Researcher: A tyrosine sits amid charged side chains on our target, an RteC domain-containing protein from unclassified Dysgonomonas.

The target sequence is FRGQFRLGKRGQSELDFPYINNKLLHIGNVESNIQETPNFPKTRLTWTAKKAELVEQIYAWDSAGCFNNGNTNIKELAEYIETVFNINLGDFYHTFLEIRERKGSRTLFLDKLIKLLEERMDGLDNK

The starting 79-residue minibinder is MLLEEARRARDELARMLAEGRPIEEMDRVDDEAARRISRLYKELKASGELSEEENERAAEAMNEMHEVDKEARRRARAQ

The two are predicted to dock like this:
């Protein structure tokens, strides 16, 4: 029962409902065994910003040790985030190396986030 | 060759960590290795010569480089 480390709304299992399908059984109609549905919000989130922007975030979170008291590695974190945000990051290790090679800011997305958040707060203060 | 570059960098950084080398010196070595690895990766990918197996093994070595960096920075902060 050690699988209880999962975040609250994600549930304890992601197993699909099994079917009996034609290729498997030649027996005909699908018969389903209902398994506990993951406790996800109804709307799945898909990351639609740039992949490099998400990779920047993933490495930042891992460096900060935000998950499991810092007891995760970058591969585990990336796989989790790919699942949650419905995206394939591909060779994200090399994407990170490309981020490091930037002539300008190596934290381009984080800088953008800081600026946008500060503008939001400044706009509210001026009301 | 990609794998060899990644493993060489990992091993050098791990040795430097064990020797207690300054973080600035390790950063320079890491940056130089990253440039070589990135260049080689792009060349192999563009030529279609990047095997999935070699790339996967190189990624393992690069994950280990990342763990060495995390430990080096942890030690520097704990001074």
């Amino acid at each position: 029962f050690r699988g209880q480390f999962r975040l609250g709304k994600r549930g304890q299992s992601e197993l699909d409902f099994p079917y009996i399908n034609n290729k498997l059984l030649h027996i005909g109609n699908v018969e389903s065994n209902i398994q506990e549905t993951p406790n996800f919000p109804k709307t799945r989130l898909t990351w639609t910003a740039k992949k490099a922007e998400l990779v920047e975030q993933i490495y930042a979170w891992d460096s900060a040790g935000c998950f499991n008291n810092g007891n995760t590695n970058i591969k585990e974190l990336a796989e989790y985030i790919e699942t949650v945000f419905n995206i394939n990051l591909g060779d994200f290790y090399h994407t990170f190396l490309e981020i490091r090679e930037r002539k300008g800011s190596r934290t381009l997305f984080l800088d953008k986030l800081i600026k946008l958040l500060e503008e939001r707060m400044d706009g509210l203060d001026n009301k | 060759m990609l794998l060899e570059e990644a493993r060489r960098a990992r091993d050098e950084l791990a040795r430097m960590l064990a020797e207690g080398r300054p973080i600035e010196e390790m950063d320079r070595v890491d940056d130089e290795a990253a440039r070589r690895i990135s260049r080689l990766y792009k060349e192999l990918k563009a030529s279609g010569e990047l095997s999935e197996e070699e790339n996967e093994r190189a990624a393992e070595a690069m994950n280990e480089m990342h763990e060495v960096d995390k430990e080096a920075r942890r030690r520097a902060r704990a001074q």

How do they meet?

Modeller: That tyrosine, target Tyr93, lies against Ala59, Met62 and Asn63 of the binder's third helix, while the binder's second helix faces target Leu97, Arg100 and Glu101. Every structure and change in binding here is computed, not measured.

Researcher: Gain, loss or no change from the binder substitution His66Gln?

Modeller: A predicted gain, making this the current lead. On helix 3, glutamine keeps histidine's packing against target Tyr59 and Ile74 but drops its hydrogen bond to target Asp62. Binder Asn63 gains one to the target's Lys75 backbone, so the more flexible side chain may let the helix settle better.

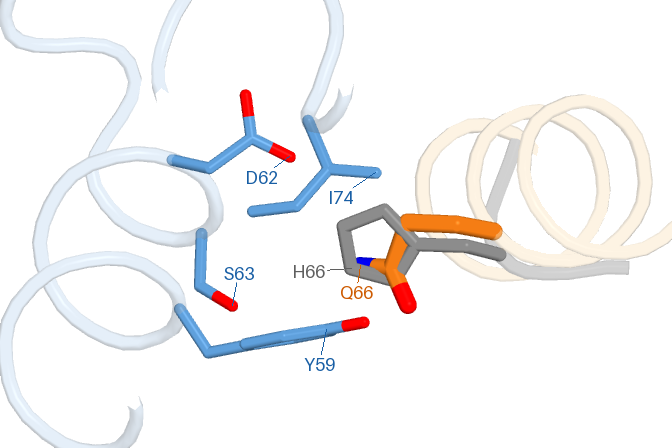
His66Gln beside target Tyr59, Asp62 and Ile74, with the old side chain gray, the new orange and target residues blue. Throughout, dashed lines are the polar contacts of just the one model drawn; some don't hold up in repeat predictions, and the text doesn't count them.

Researcher: Can a variant with Asp30Gly, Arg35Gln and Gln66Asn out-bind the current lead?

Modeller: No, it is predicted to fall far short, with no reliable placement. Glycine removes helix 2's Asp30 salt bridge to target Arg100, and asparagine may be too short for target Tyr59 and Ile74. Binder Arg35 only grazed target Glu101.

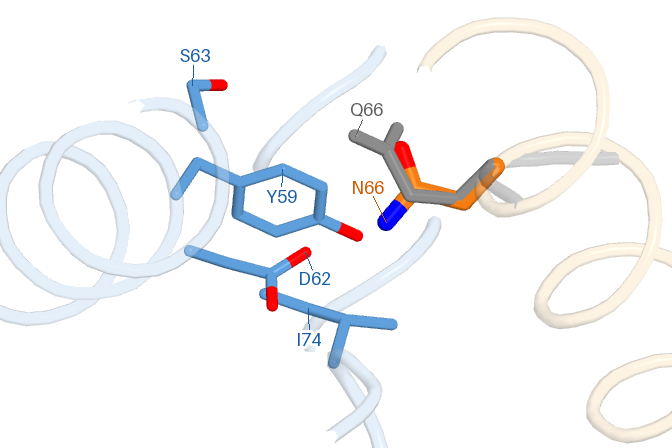
Gln66Asn overlaid on the earlier pose, near target Tyr59 and Ile74.

Researcher: Imagine the current lead with Asp30Gln, Arg35Asn and Lys42Arg. How does affinity compare?

Modeller: Predicted affinity is much lower. The binder shifts, position 30 loses its salt bridge to target Arg100, and position 35 stays marginal. Arginine keeps lysine's bridge to target Glu101 but not its packing against target Glu98.

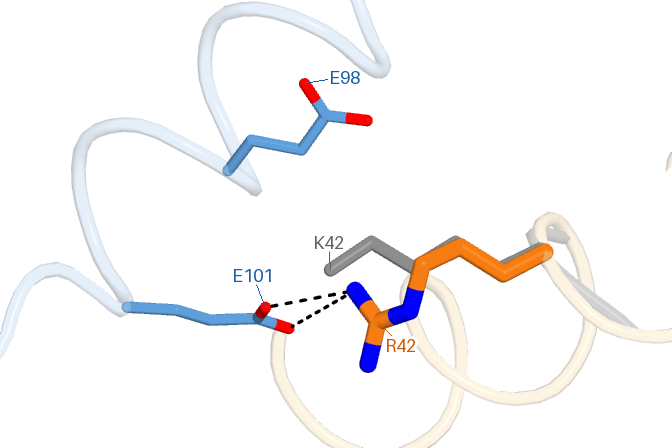
Lys42Arg near target Glu98 and Glu101, with the old binder overlaid on the new pose.

Researcher: Do Asp31Asn and Asn63Asp weaken or strengthen the grip?

Modeller: They weaken the modelled grip. Position 31's salt bridge to target Arg100 becomes a hydrogen bond. Position 63 still touches target Tyr93 but loses target Asn73 and the Lys75 backbone, perhaps because aspartate's side chain cannot donate a hydrogen bond.

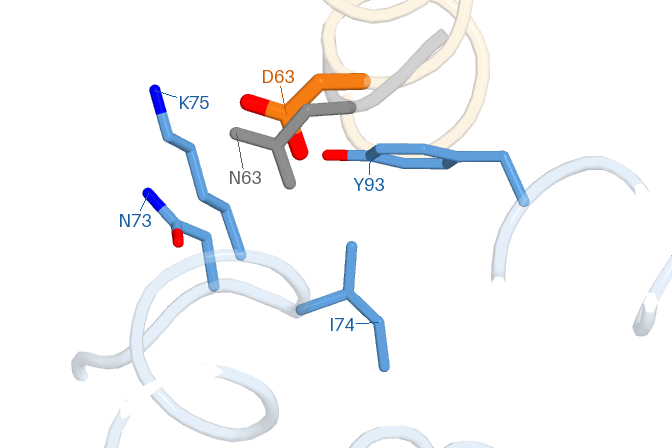
Asn63Asp among target Asn73, Lys75 and Tyr93.

Researcher: Gain, loss or neither from Arg10Ala, Asp30Asn and Asn63His?

Modeller: A computed gain, and all three join the current lead. Histidine keeps the packing against target Asn73 and Tyr93 and adds a hydrogen bond to that tyrosine. Position 30 trades its salt bridge with target Arg100 for a hydrogen bond, while position 10, on helix 1, stays outside the interface. No single substitution can be credited.

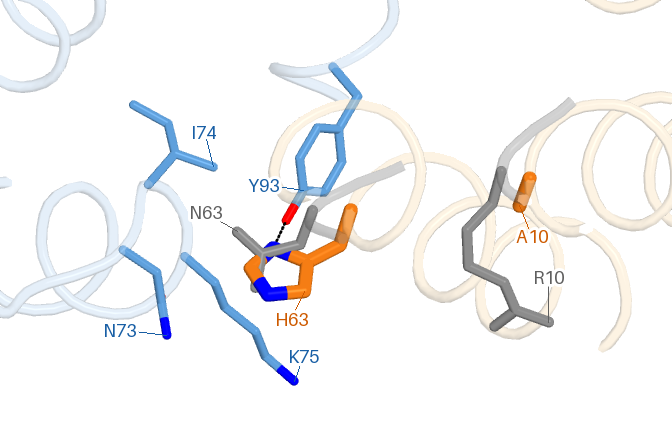
Asn63His and Arg10Ala, with target Asn73 and Tyr93.

Researcher: Can adding Leu2Ser and Ser38Asn beat that design?

Modeller: Yes, by prediction, and this becomes the current lead. On helix 2, asparagine keeps serine's contacts with target Leu97 and Glu101 and adds hydrogen bonds to target His94 and Glu98. Binder Lys42 switches its salt bridge from target Glu101 to Glu98, and loop position 2 loses a faint touch on target His94. An amide that both donates and accepts hydrogen bonds plausibly helps, though its effect is not isolated.

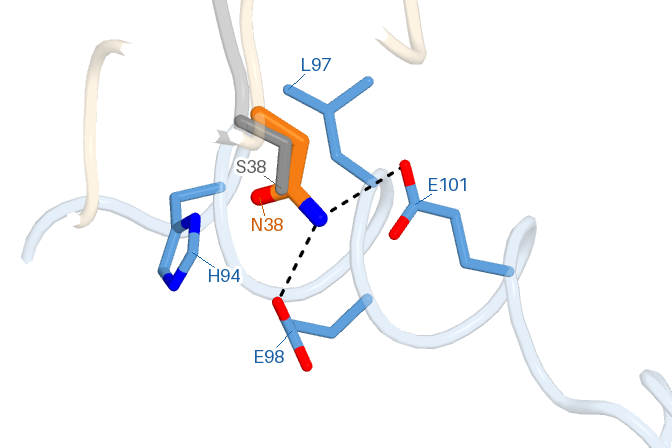
Ser38Asn among target His94, Leu97, Glu98 and Glu101.

Researcher: Suppose the next round adds Leu3Met, Asn30Thr and Ala59Phe. Where does affinity stand?

Modeller: Far lower, as modelled, and no dependable pose emerges. Binder Ala59 rests against target Tyr93, which binder Leu3 just brushes, so phenylalanine may crowd that ring. Threonine may also miss target Arg100.

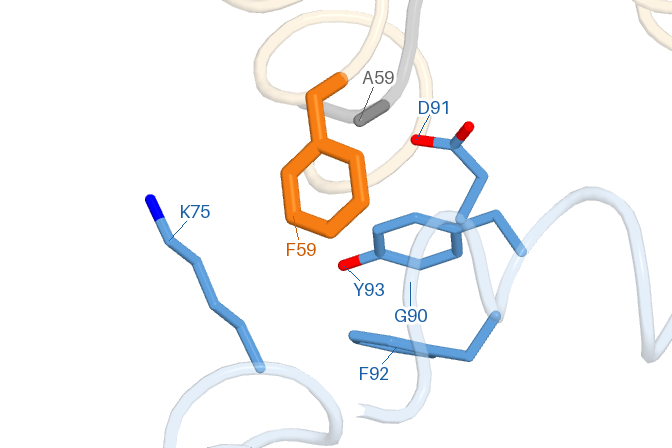
Ala59Phe near target Asp91, Phe92 and Tyr93.

Researcher: Do Asn55Lys, Glu60Pro and Glu67Arg loosen or tighten the hold?

Modeller: They are expected to loosen it greatly. The pose moves, position 55 loses hydrogen bonds to target Asp91 and Tyr93, and position 67 leaves target Asn73. Arginine removes a like charge near target Asp62 but forms no lasting contact, and proline probably distorts helix 3.

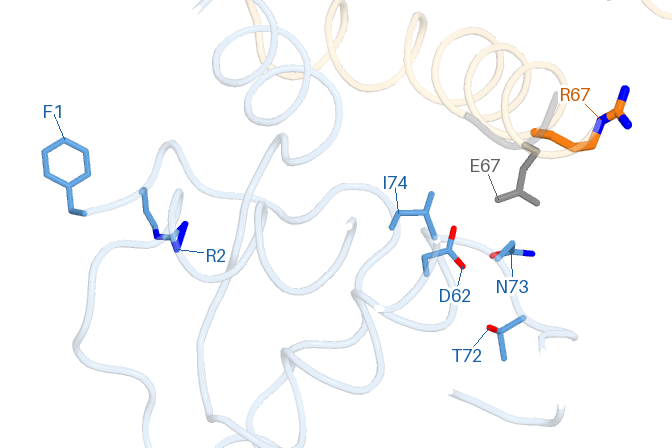
Glu67Arg near target Asp62 and Asn73.

Researcher: Gain, loss or no change from Tyr41Val?

Modeller: A large predicted loss, leaving the docking uncertain. This helix 2 tyrosine hydrogen-bonds to target Asp91 and lies against target Tyr93 and His94. Valine has neither the reach nor the hydroxyl, which likely explains the result.

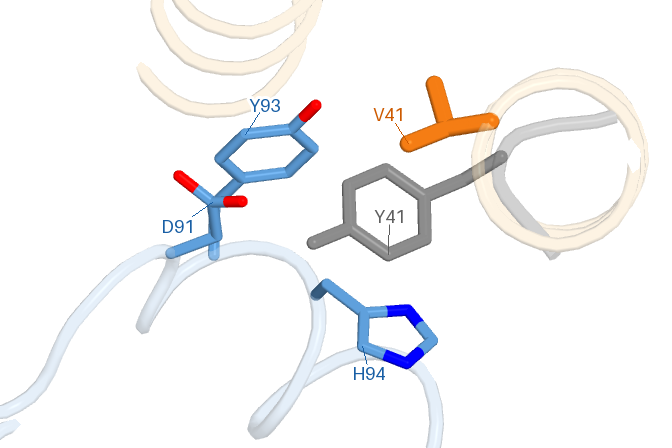
Tyr41Val overlaid on the earlier pose, near target Asp91, Tyr93 and His94.

Researcher: Can Lys42Tyr out-bind the current lead?

Modeller: No, its computed binding falls far short. The salt bridge to target Glu98 gives way to a hydrogen bond and packing, the binder shifts, and its Asn38 loses bonds to target Glu98 and Glu101. This acidic patch seems to suit lysine better than a bulky neutral ring.

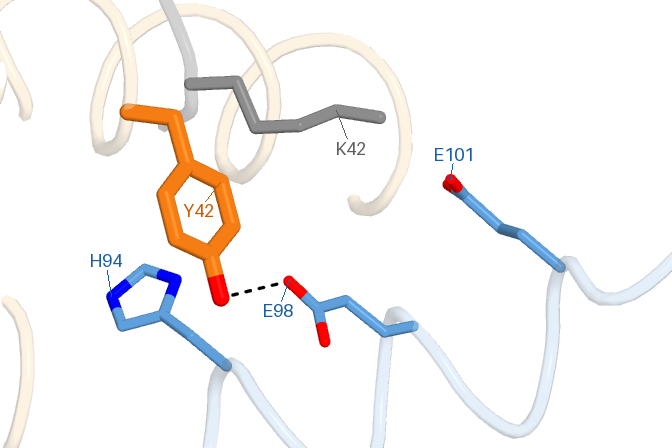
Lys42Tyr beside target His94, Glu98 and Glu101.

Researcher: Picture only Asp31Pro and Gln66Asn changing. How does affinity compare?

Modeller: It is predicted to be much lower, without a trustworthy pose. Proline removes a salt bridge to target Arg100 and may bend helix 2. In the current lead, Gln66 touches target Tyr59 and Ile74 and hydrogen-bonds to target Asp62, which asparagine may not reach.

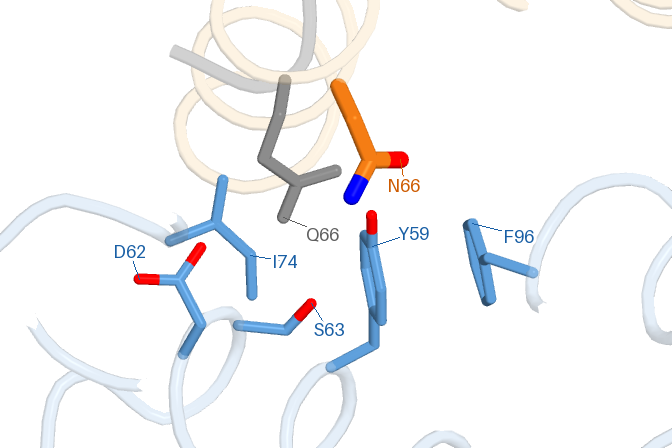
Gln66Asn overlaid on the earlier pose, near target Tyr59, Asp62 and Ile74.

Researcher: Does Glu71Asn weaken or strengthen the grip?

Modeller: It sharply weakens the predicted grip. Neither residue at this helix 3 position holds a target contact, so there is no direct explanation, although other contacts fade, including binder Gln66's bond to target Asp62.

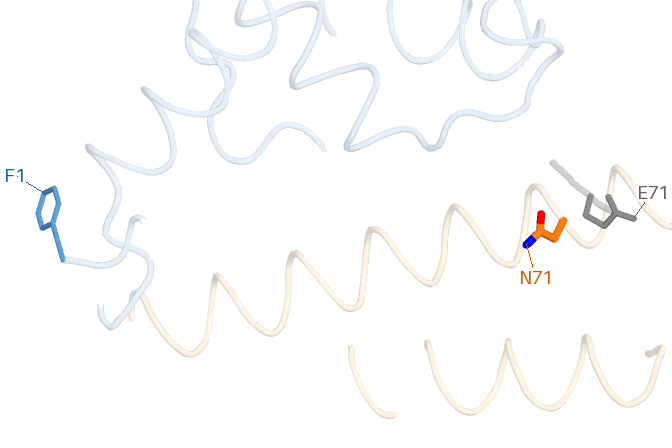
Glu71Asn with target Phe1.

Researcher: Gain, loss or neither from Leu17Gln?

Modeller: A large modelled loss. Neither side chain engages the target from helix 1, yet binder Asn30 and Asn38 lose hydrogen bonds to target Arg100 and Glu101, respectively. A polar replacement may disturb the binder's own packing.

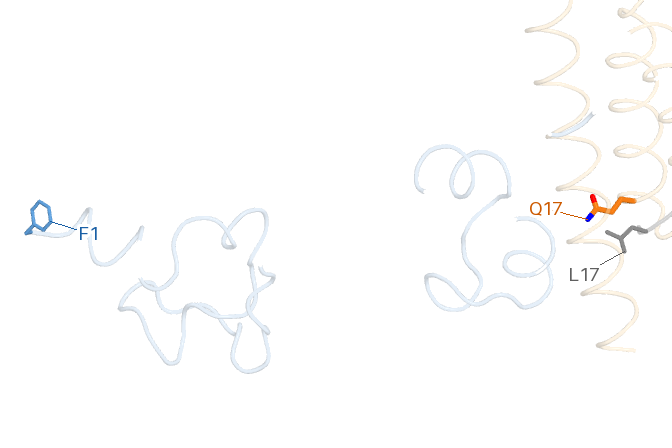
Leu17Gln with target Phe1.

Researcher: Can Met62Arg with Glu64Asp outdo the current lead?

Modeller: No, predicted binding is far weaker, with no convincing placement. Methionine nestles against target Tyr93 and Leu97, a hydrophobic surface that probably disfavors arginine's charge. Binder Glu64 has no stable target partner, but aspartate could destabilize its helix.

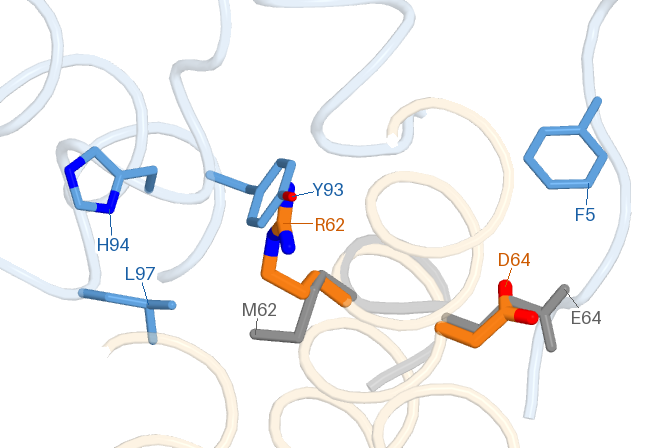
Met62Arg and Glu64Asp overlaid on the earlier pose, with target Tyr93 and Leu97.

Researcher: Imagine Glu60Gln as the only difference. What happens to affinity?

Modeller: Expected affinity drops steeply. A glancing contact from helix 3 to target Lys75 disappears, and contacts around target Tyr93 and His94 rearrange. Lost charge attraction may contribute, but the contacts hardly explain so large a drop.

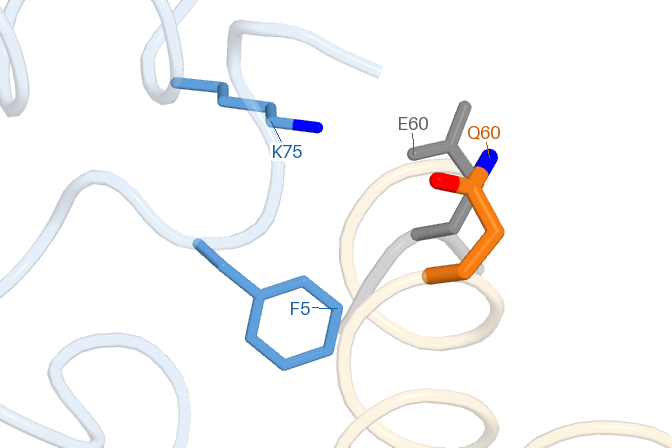
Glu60Gln with target Phe5 and Lys75.

Researcher: Do Ala34Gly, Ala58Lys and Glu64Ser loosen or tighten the hold?

Modeller: They loosen the computed hold severely, leaving the pose unresolved. Binder Ala34 skims target Leu97, Arg100 and Glu101, and binder Ala58 skims target Tyr93. Glycine and serine may weaken their helices, while lysine may not fit.

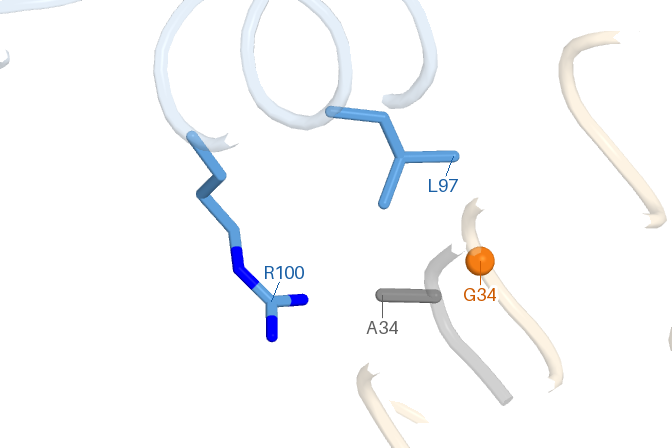
Ala34Gly near target Leu97 and Arg100.

Researcher: Gain, loss or no change from Glu67Asp and Lys70Ala?

Modeller: A heavy predicted loss, with no credible docking. Alanine removes helix 3's salt bridge to target Asp62 and hydrogen bond to the target's Thr72 backbone. Position 67 stays negative, perhaps repelling that aspartate with no lysine to compensate.

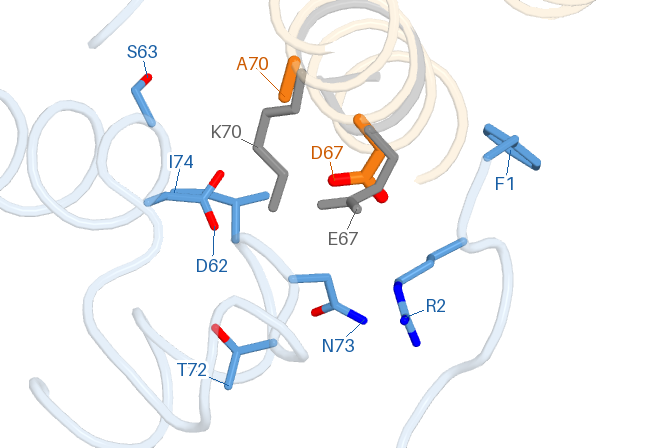
Glu67Asp and Lys70Ala overlaid on the earlier pose, near target Asp62 and Thr72.

Researcher: Can Asp31Glu with Asn38Arg out-bind the current lead?

Modeller: No, it trails far behind in the prediction and finds no clear pose. Glutamate keeps the charge facing target Arg100 but lengthens the side chain. Arginine may be too large to reproduce asparagine's bonds to target His94, Glu98 and Glu101.

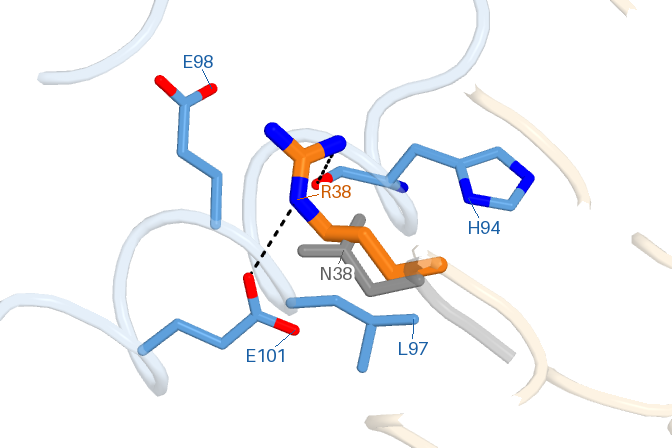
Asn38Arg among target His94, Leu97, Glu98 and Glu101.

Researcher: Which design is best overall?

Modeller: The one from round six, carrying Leu2Ser, Arg10Ala, Asp30Asn, Ser38Asn, Asn63His and His66Gln. It is predicted to bind far better than the start, with a confidently modelled interface.

Its sequence is MSLEEARRAADELARMLAEGRPIEEMDRVNDEAARRINRLYKELKASGELSEEENERAAEAMHEMQEVDKEARRRARAQ

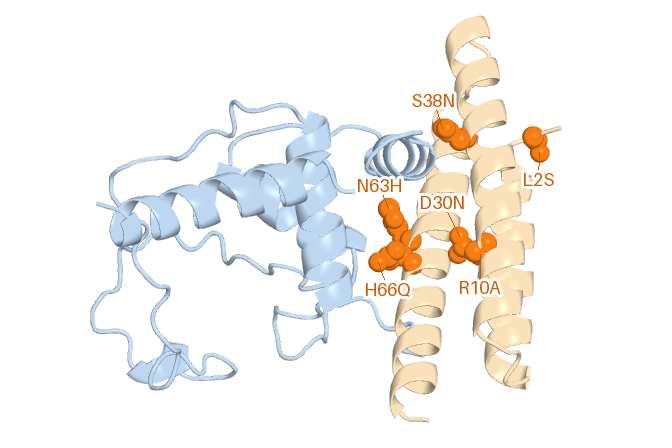
The final complex, with the target pale blue, the binder pale orange and side chains that differ from the start as orange spheres.

Researcher: What does this target want from a binder?

Modeller: On binder helix 2, the predictions favor Asn30 and an acidic Asp31 facing target Arg100, and an amide at 38 linking target His94, Glu98 and Glu101. Single substitutions support tyrosine at 41, reaching target Asp91, and lysine at 42, pairing with target Glu98.

On helix 3, they favor polar Asn55, small Ala59 and hydrophobic Met62 around target Tyr93. Binder His63 ends up against target Ile74, Lys75 and Phe92, while binder Gln66 and Lys70 engage target Asp62. Of these, only glutamine at 66 is supported by a substitution made alone.

The predictions disfavor shrinking binder Tyr41 or making binder Lys42 a tyrosine. Less certainly, since the substitutions come in groups, they disfavor helical prolines or glycines, added bulk or charge beside target Tyr93, and removing binder Lys70. They also favor keeping binder Leu17, Glu60 and Glu71, so a residue with little target contact is not necessarily free to change.